A surface crowded with arginine and lysine poses a problem of selectivity. Its long, flexible side chains attract almost any acid, yet water competes for every salt bridge, so a binder must turn general attraction into one defined fit. The site studied here, on large ribosomal subunit protein uL30 from Methanosphaera stadtmanae, was such a surface, built mostly from loops.

Target sequence: MYAIIRIRGRTGIKKNIADTLDMLNLTRISHAVVIPETPSYKGMLQKAKDYITWGEVSEDTFKLLVSERGRLPGNKRVTDEYVKENTDYDSVEALAVAIYNEETTLKDSGLKPLFRLNPPRKGYENTKKTFVEGGSLGYRSEEINELLEKMI

Starting minibinder, 77 residues: QSPADVYDEMILKGKIDPEELLRLIKKMFEASGYSEELREQIDDIADEAEDYAKKYPENGEEVTAAAKELRELIENN

All structures and binding effects were computed rather than measured, and may be mistaken.

In the starting model, binder helix 1 met target Arg10, Arg28, Ile29 and Pro119. Helix 3 presented a row of acids to the basic surface, and the following loop reached target Arg121. Each variant was made from, and compared with, the working design, meaning the best so far.

## Variant 1: Y52H/E58Q

Y52H/E58Q was expected to reduce affinity sharply. Binder Tyr52 had hydrogen-bonded through its backbone to target Asn118, and binder Glu58 had formed a salt bridge with target Arg121. The variant could not be placed reliably. Histidine retains the backbone group, so the lost charge or smaller ring seemed likelier causes.

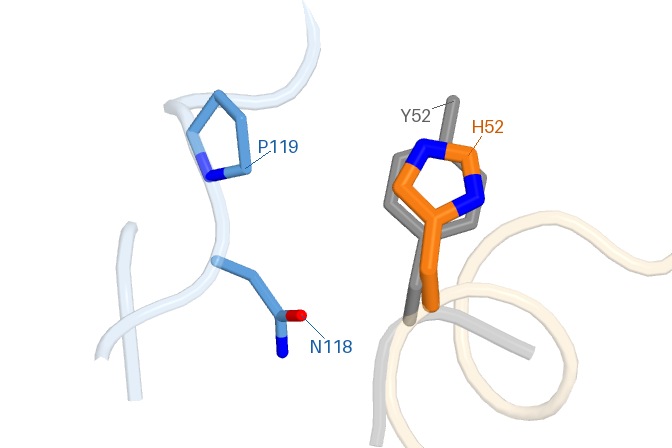
Y52H near target Asn118 and Pro119, with the old side chain gray, the new one orange and target residues blue. Only one of the repeated predictions is pictured each time, with dashes for its possible hydrogen bonds; the description keeps to bonds found in a majority of the models.

## Variant 2: D5E/L12I/K55R/Y56Q

A large loss of affinity was predicted for D5E/L12I/K55R/Y56Q. Binder Asp5 had paired with target Arg10 and Leu12 had touched target Ile29, while Lys55 and Tyr56 had hydrogen-bonded to the target backbone. No dependable complex emerged. Removing the aromatic ring was the biggest chemical change, but any of the four mutations could have contributed.

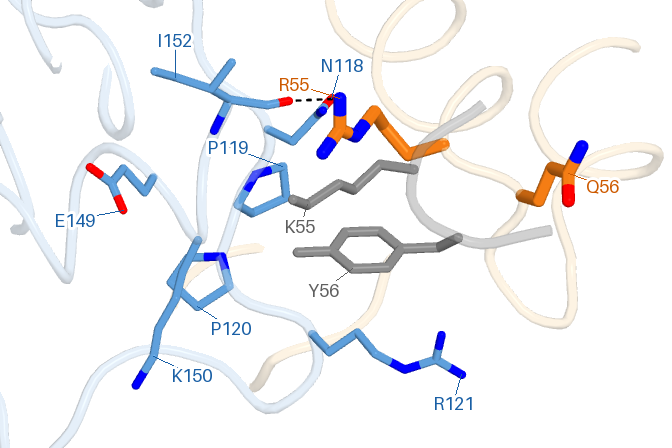
K55R and Y56Q beside target Pro119, Arg121, Lys150 and Ile152.

## Variant 3: D51S

D51S was expected to enhance affinity and entered the working design. Binder Asp51 had formed salt bridges with target Arg69, Arg71 and Arg77; serine kept only the backbone hydrogen bond to target Asn118. The contacts alone did not explain the gain. Perhaps confining and dehydrating a carboxylate here cost more than its ion pairs repaid.

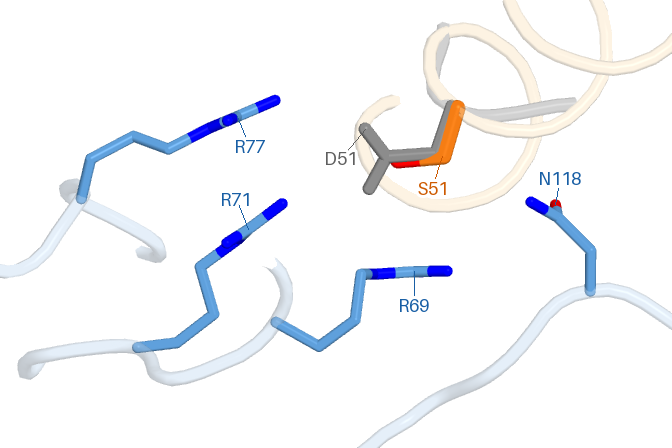
D51S among target Arg69, Arg71, Arg77 and Asn118.

## Variant 4: A4E/D43G/D44T/S51D

Together, A4E/D43G/D44T/S51D were predicted to reduce affinity. Binder Glu4 gained a salt bridge to target Arg28, and the restored Asp51 one to target Arg69. However, Gly43 and Thr44 lost the hydrogen bonds to target Asn75, and Thr44 also lost the bridges to target Lys112 and Arg116. Acids in different places were apparently not interchangeable.

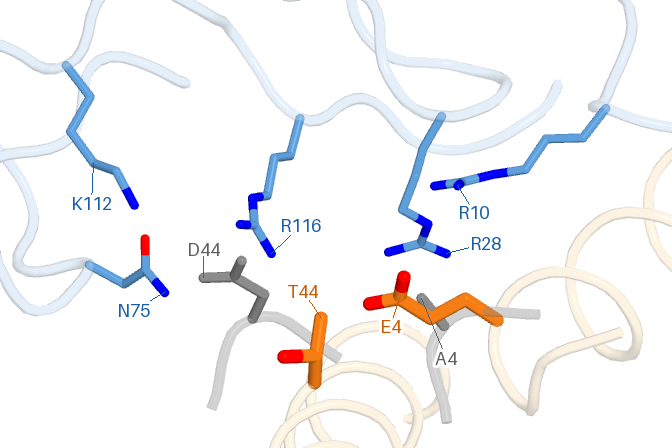
D44T and A4E with target Arg28, Asn75, Lys112 and Arg116.

## Variant 5: D47N/E48H

Expected affinity fell steeply with D47N/E48H. Binder Asp47 had bridged target Arg71 and Arg116, and Glu48 had bridged target Arg28 and Arg116. With two largely neutral replacements, the binder's position became uncertain, suggesting that at least one of these charges helped anchor helix 3.

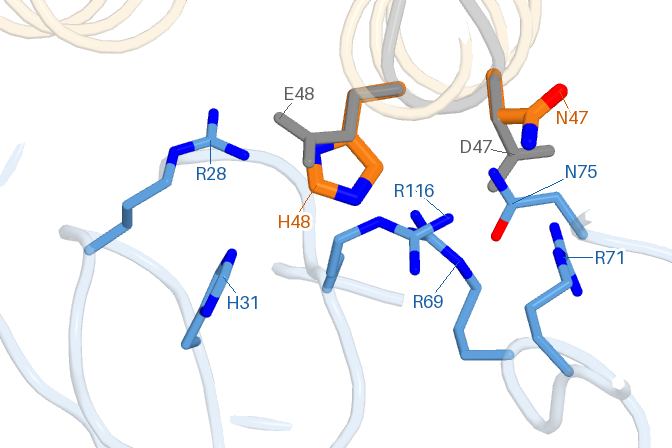
E48H and D47N, laid onto the earlier design's pose, near target Arg28, Arg71 and Arg116.

## Variant 6: I11R

I11R left predicted affinity essentially unchanged and was not adopted. Like isoleucine, binder Arg11 lay against target Pro119, and it added a hydrogen bond to the backbone of target Leu117. Binder Leu12 gained contact with target Pro119 and Tyr124, and Ser51 bonded to target Arg71. Repulsion between the new arginine and target Arg28 may have offset these gains.

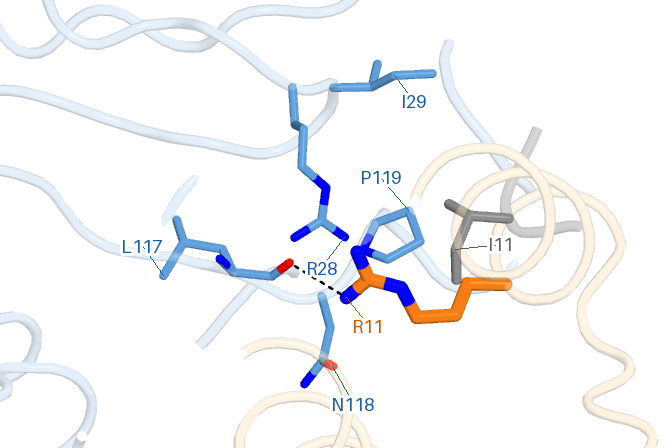
I11R near target Arg28, Leu117 and Pro119.

## Variant 7: I11R/P18G/E30K/V63I

The combination I11R/P18G/E30K/V63I was expected to enhance affinity, and all four mutations were carried forward. Binder Arg11 and Leu12 behaved as in variant 6, while positions 18, 30 and 63 made no lasting target contact. Since I11R alone had been neutral, something among the other three presumably helped, perhaps through the binder's fold; the contacts did not show how.

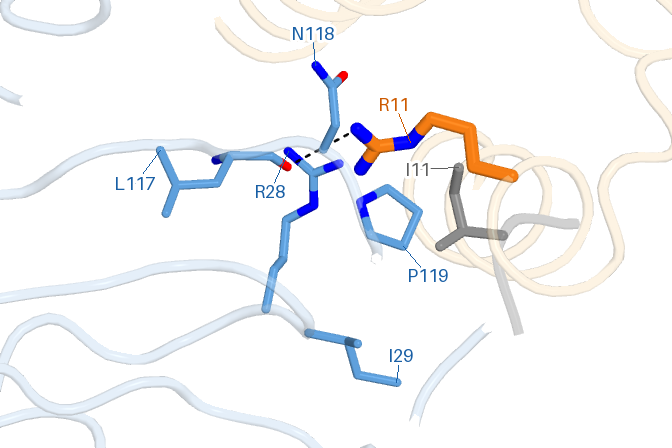
I11R with target Arg28, Ile29, Leu117 and Pro119.

## Variant 8: Y56Q/E58D

Y56Q/E58D was predicted to reduce affinity greatly. Binder Tyr56 had rested on target Arg121 and hydrogen-bonded to the backbone there and at Pro119, while binder Glu58 paired with the same arginine. Losing the ring and shortening the acid plausibly loosened this grip, although no trustworthy structure remained to confirm it.

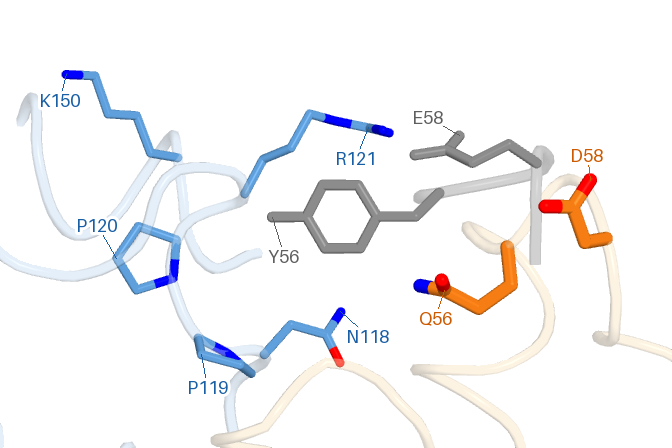
Y56Q and E58D beside target Pro119, Pro120 and Arg121.

## Variant 9: A4E/L12E/D44T/R71K

For A4E/L12E/D44T/R71K, the prediction was much weaker binding. Binder Thr44 still touched target Asn75 and Arg116 but formed no salt bridges. Glu12 hydrogen-bonded to the backbone of target Ile29 and left target Pro119 and Tyr124; the binder's own position 71 stayed out of contact.

The binder shifted, with Glu4 and Asp8 pairing with target Arg116 and Asp5 exchanging target Arg10 for Arg28. On such a basic surface, new ion pairs need not signal a better fit.

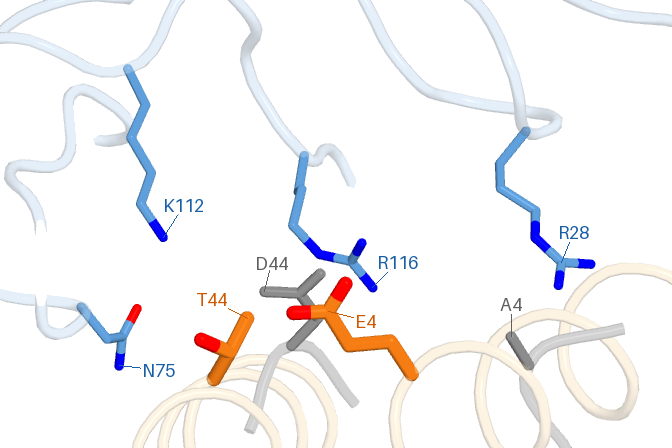
D44T and A4E near target Arg28, Asn75, Lys112 and Arg116.

## Variant 10: R11K/S51L

R11K/S51L was expected to reduce affinity severely, and its placement was unresolved. Lysine may not have reproduced the bond from binder Arg11 to the backbone of target Leu117. Alternatively, leucine may have crowded the polar space by target Arg69, Arg71, Arg77 and Asn118, which binder Ser51 had only grazed.

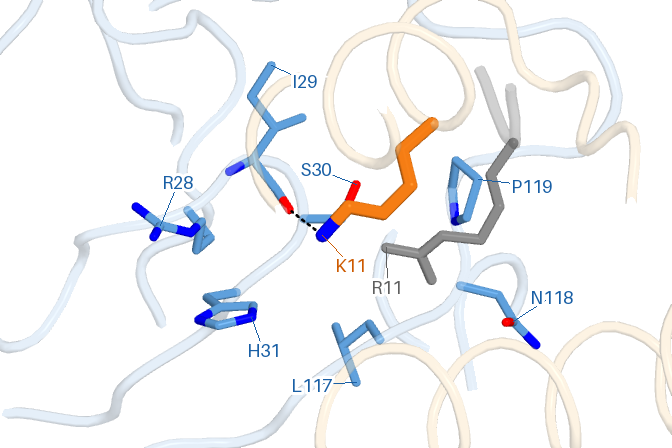
R11K beside target Arg28, Ile29, Leu117 and Pro119.

## Variant 11: K54R/Y56M

Predicted affinity dropped heavily with K54R/Y56M. In the working design, binder Lys54 had paired with target Glu68. Arginine preserved that charge, whereas methionine lacked the ring and hydroxyl that binder Tyr56 had offered to target Pro119 and Arg121. This made Y56M the likelier cause, though the new contacts could not be established.

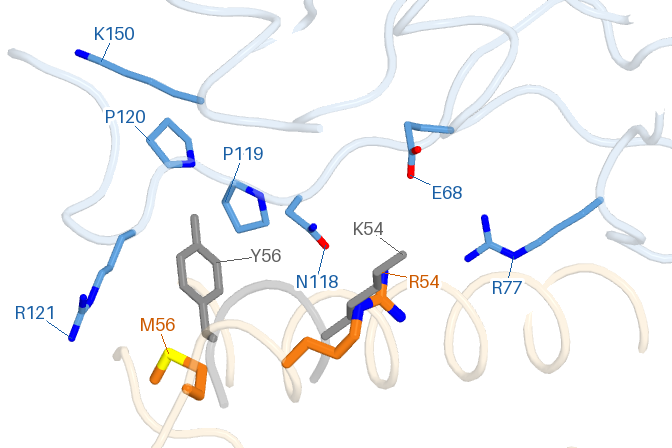
Y56M and K54R with target Glu68, Arg77, Pro119 and Arg121.

## Variant 12: Y56Q

Y56Q alone was expected to reduce affinity greatly, leaving no credible binding arrangement. Glutamine can form hydrogen bonds, but it probably lacked tyrosine's reach toward the target backbone and its flat face against target Arg121. This mutation could by itself have accounted for variants 2 and 8.

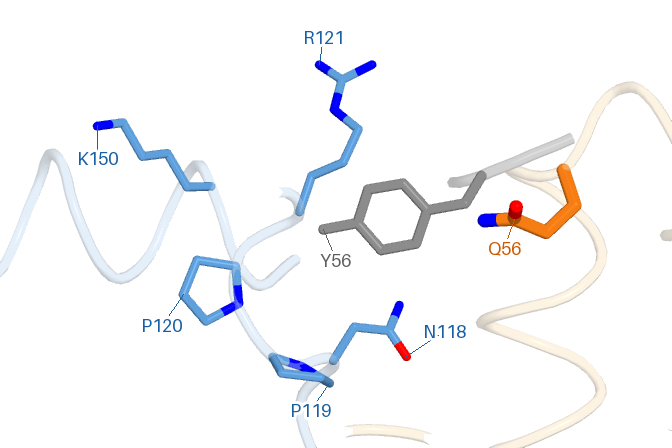
Y56Q near target Pro119, Pro120 and Arg121.

## Variant 13: L12E/L38V

Enhanced affinity was predicted for L12E/L38V, which became the working design. Binder Glu12 kept leucine's contact with target Ile29 but not those with Pro119 and Tyr124; position 38 remained outside the interface. Binder Arg11 gained a hydrogen bond to the backbone of target Ile29, the Asp43 backbone bonded to target Asn75, and Tyr52 met target Pro119, although Lys55 lost its packing against target Lys150.

Glutamate may have suited the basic surroundings while its methylene groups still covered the isoleucine. Neither mutation was tested alone, however, and L12E had not rescued variant 9.

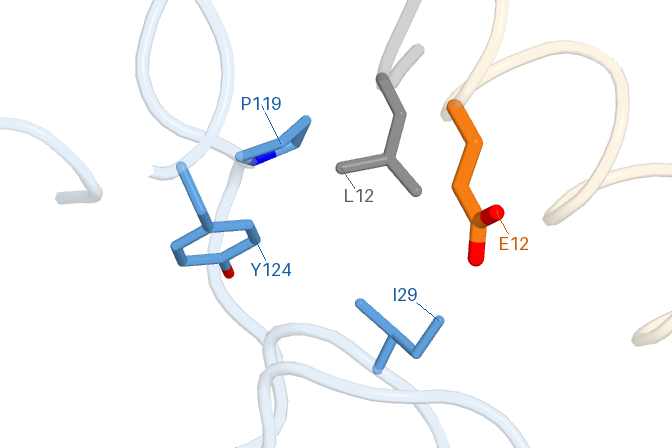
L12E beside target Ile29, Pro119 and Tyr124.

## Variant 14: D8N/P57A

D8N/P57A was expected to reduce affinity drastically. Binder Asp8 had formed a salt bridge with target Arg28, while Pro57 had only brushed target Arg121. The variant had no well-defined position on the target. Either neutralizing the acid or relaxing the loop beside binder Tyr56 could have been responsible.

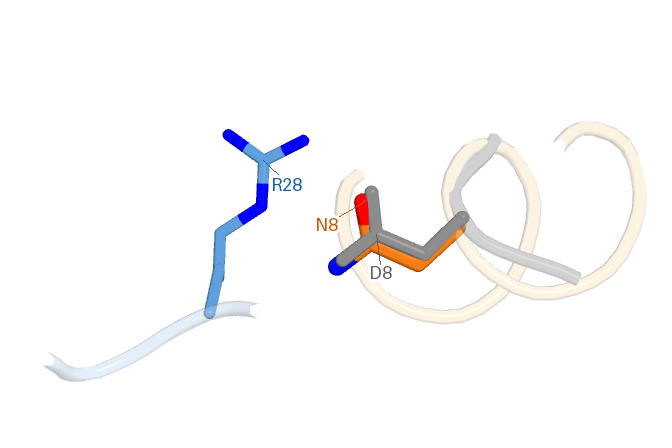
D8N, laid onto the earlier design's pose, beside target Arg28.

## Variant 15: Y7D/S51N

With Y7D/S51N, computed affinity was far lower and the binding geometry uncertain. Binder Tyr7 had only skimmed target Arg28, and Ser51 had made similarly light contact, so lost interactions explained little. Aspartate may have destabilized helix 1, or asparagine may have been too large for position 51.

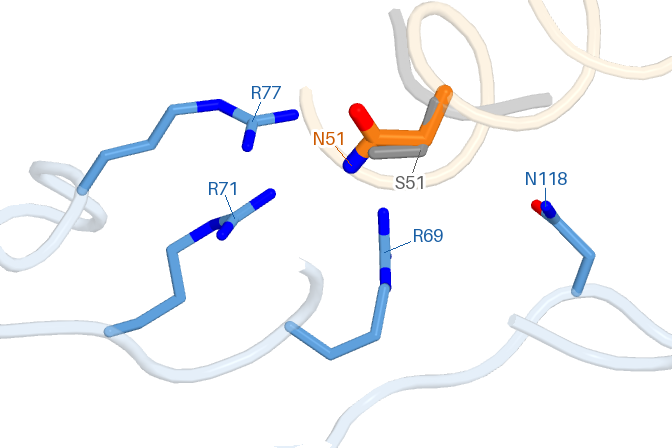
S51N among target Arg69, Arg71, Arg77 and Asn118.

## Variant 16: D47V/Y56N

A major reduction in affinity was expected from D47V/Y56N, which yielded no convincing complex. Valine could not replace the salt bridges from binder Asp47 to target Arg71 and Arg116. Because the sensitive binder Tyr56 was also removed, the acid's own contribution remained unknown.

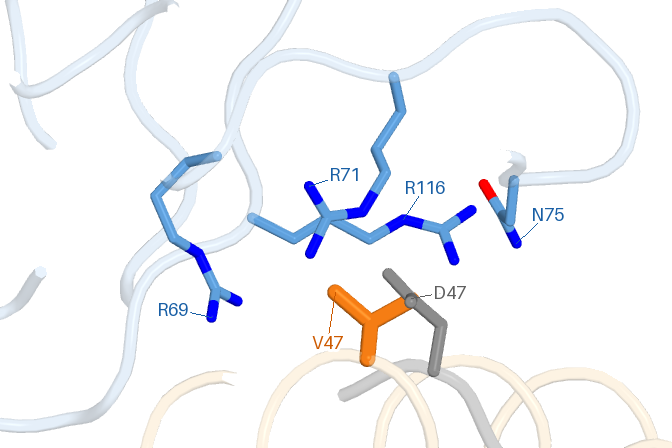
D47V near target Arg69, Arg71, Asn75 and Arg116.

## Variant 17: K55R

K55R was predicted to reduce affinity. Binder Lys55 had nestled against target Asn118, Met151 and Ile152, hydrogen-bonding to the backbone of Lys150 and Ile152. Arginine engaged only target Lys150. With charge conserved, the loss pointed to shape: lysine's compact tip seemed to fit the target's C-terminus better than a broad guanidinium group.

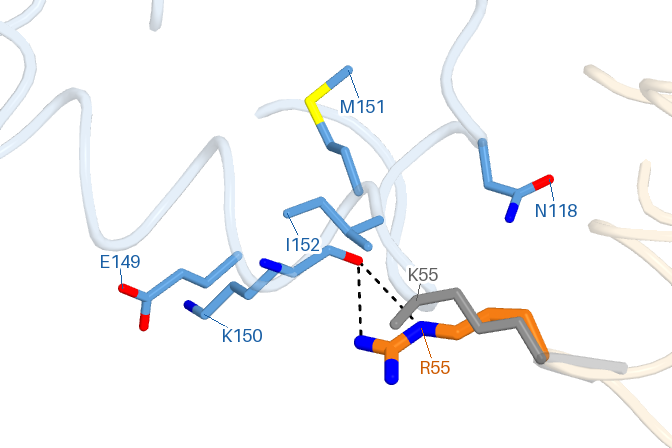
K55R beside target Asn118, Lys150, Met151 and Ile152.

## Variant 18: R11A/D44L

R11A/D44L brought a steep fall in expected affinity, with no reliable fit to inspect. Alanine could not reach the backbone of target Ile29 and Leu117 as binder Arg11 had. Leucine could supply neither the hydrogen bond from binder Asp44 to target Asn75 nor its bridges to Lys112 and Arg116. Both contacting helices may therefore have loosened.

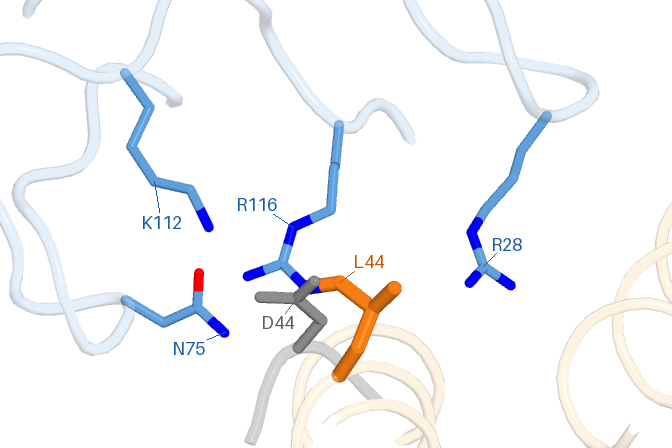
D44L with target Arg28, Asn75, Lys112 and Arg116.

## Variant 19: D44T/P57D

D44T/P57D was expected to reduce affinity strongly, and its orientation remained doubtful. The binder again lost the acid facing target Lys112 and Arg116, and an acid introduced near target Arg121 did not compensate. Removing the loop's proline may have added a cost of its own.

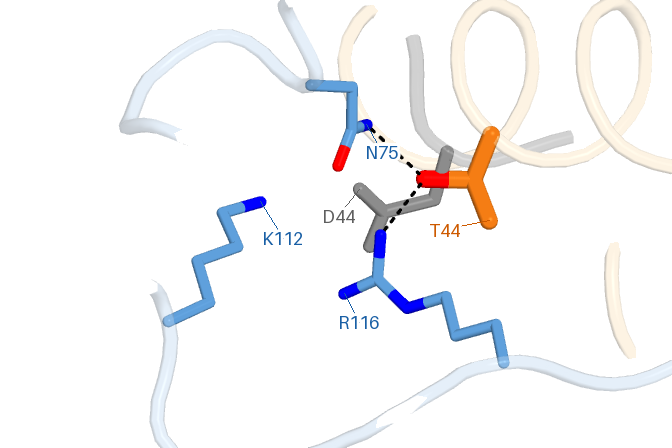
D44T near target Asn75, Lys112 and Arg116.

## The resulting design

The best design was variant 13, carrying I11R/L12E/P18G/E30K/L38V/D51S/V63I. Its interface was modelled with confidence, and its predicted affinity was far above that of the start.

Final sequence: QSPADVYDEMREKGKIDGEELLRLIKKMFKASGYSEEVREQIDDIADEAESYAKKYPENGEEITAAAKELRELIENN

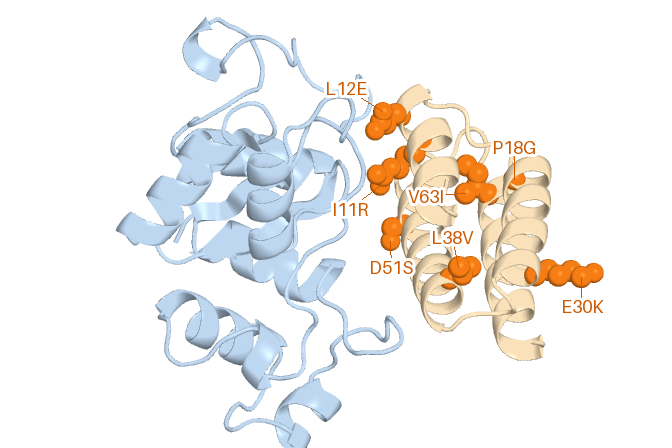
The final complex, with the target pale blue, the binder pale orange and side chains that differ from the start as orange spheres.

## What the predictions favored

The predictions favored acids at particular binder positions: Asp5 and Asp8 facing target Arg10 and Arg28, Asp44, Asp47 and Glu48 around target Arg116, and Glu58 beside target Arg121. Every variant that neutralized one of these fared worse, though always alongside other mutations. Binder position 51 instead preferred a small, neutral serine to aspartate.

The clearest preferences of shape lay where the binder met the target backbone: tyrosine's ring and hydroxyl at 56, and lysine rather than arginine at 55. Binder Arg11 and Glu12, near target Ile29, were favored only in combinations. The changes to avoid were replacing binder Tyr56 or Lys55, stripping the acids around target Arg116 and, less certainly, enlarging binder Ser51 or removing Pro57.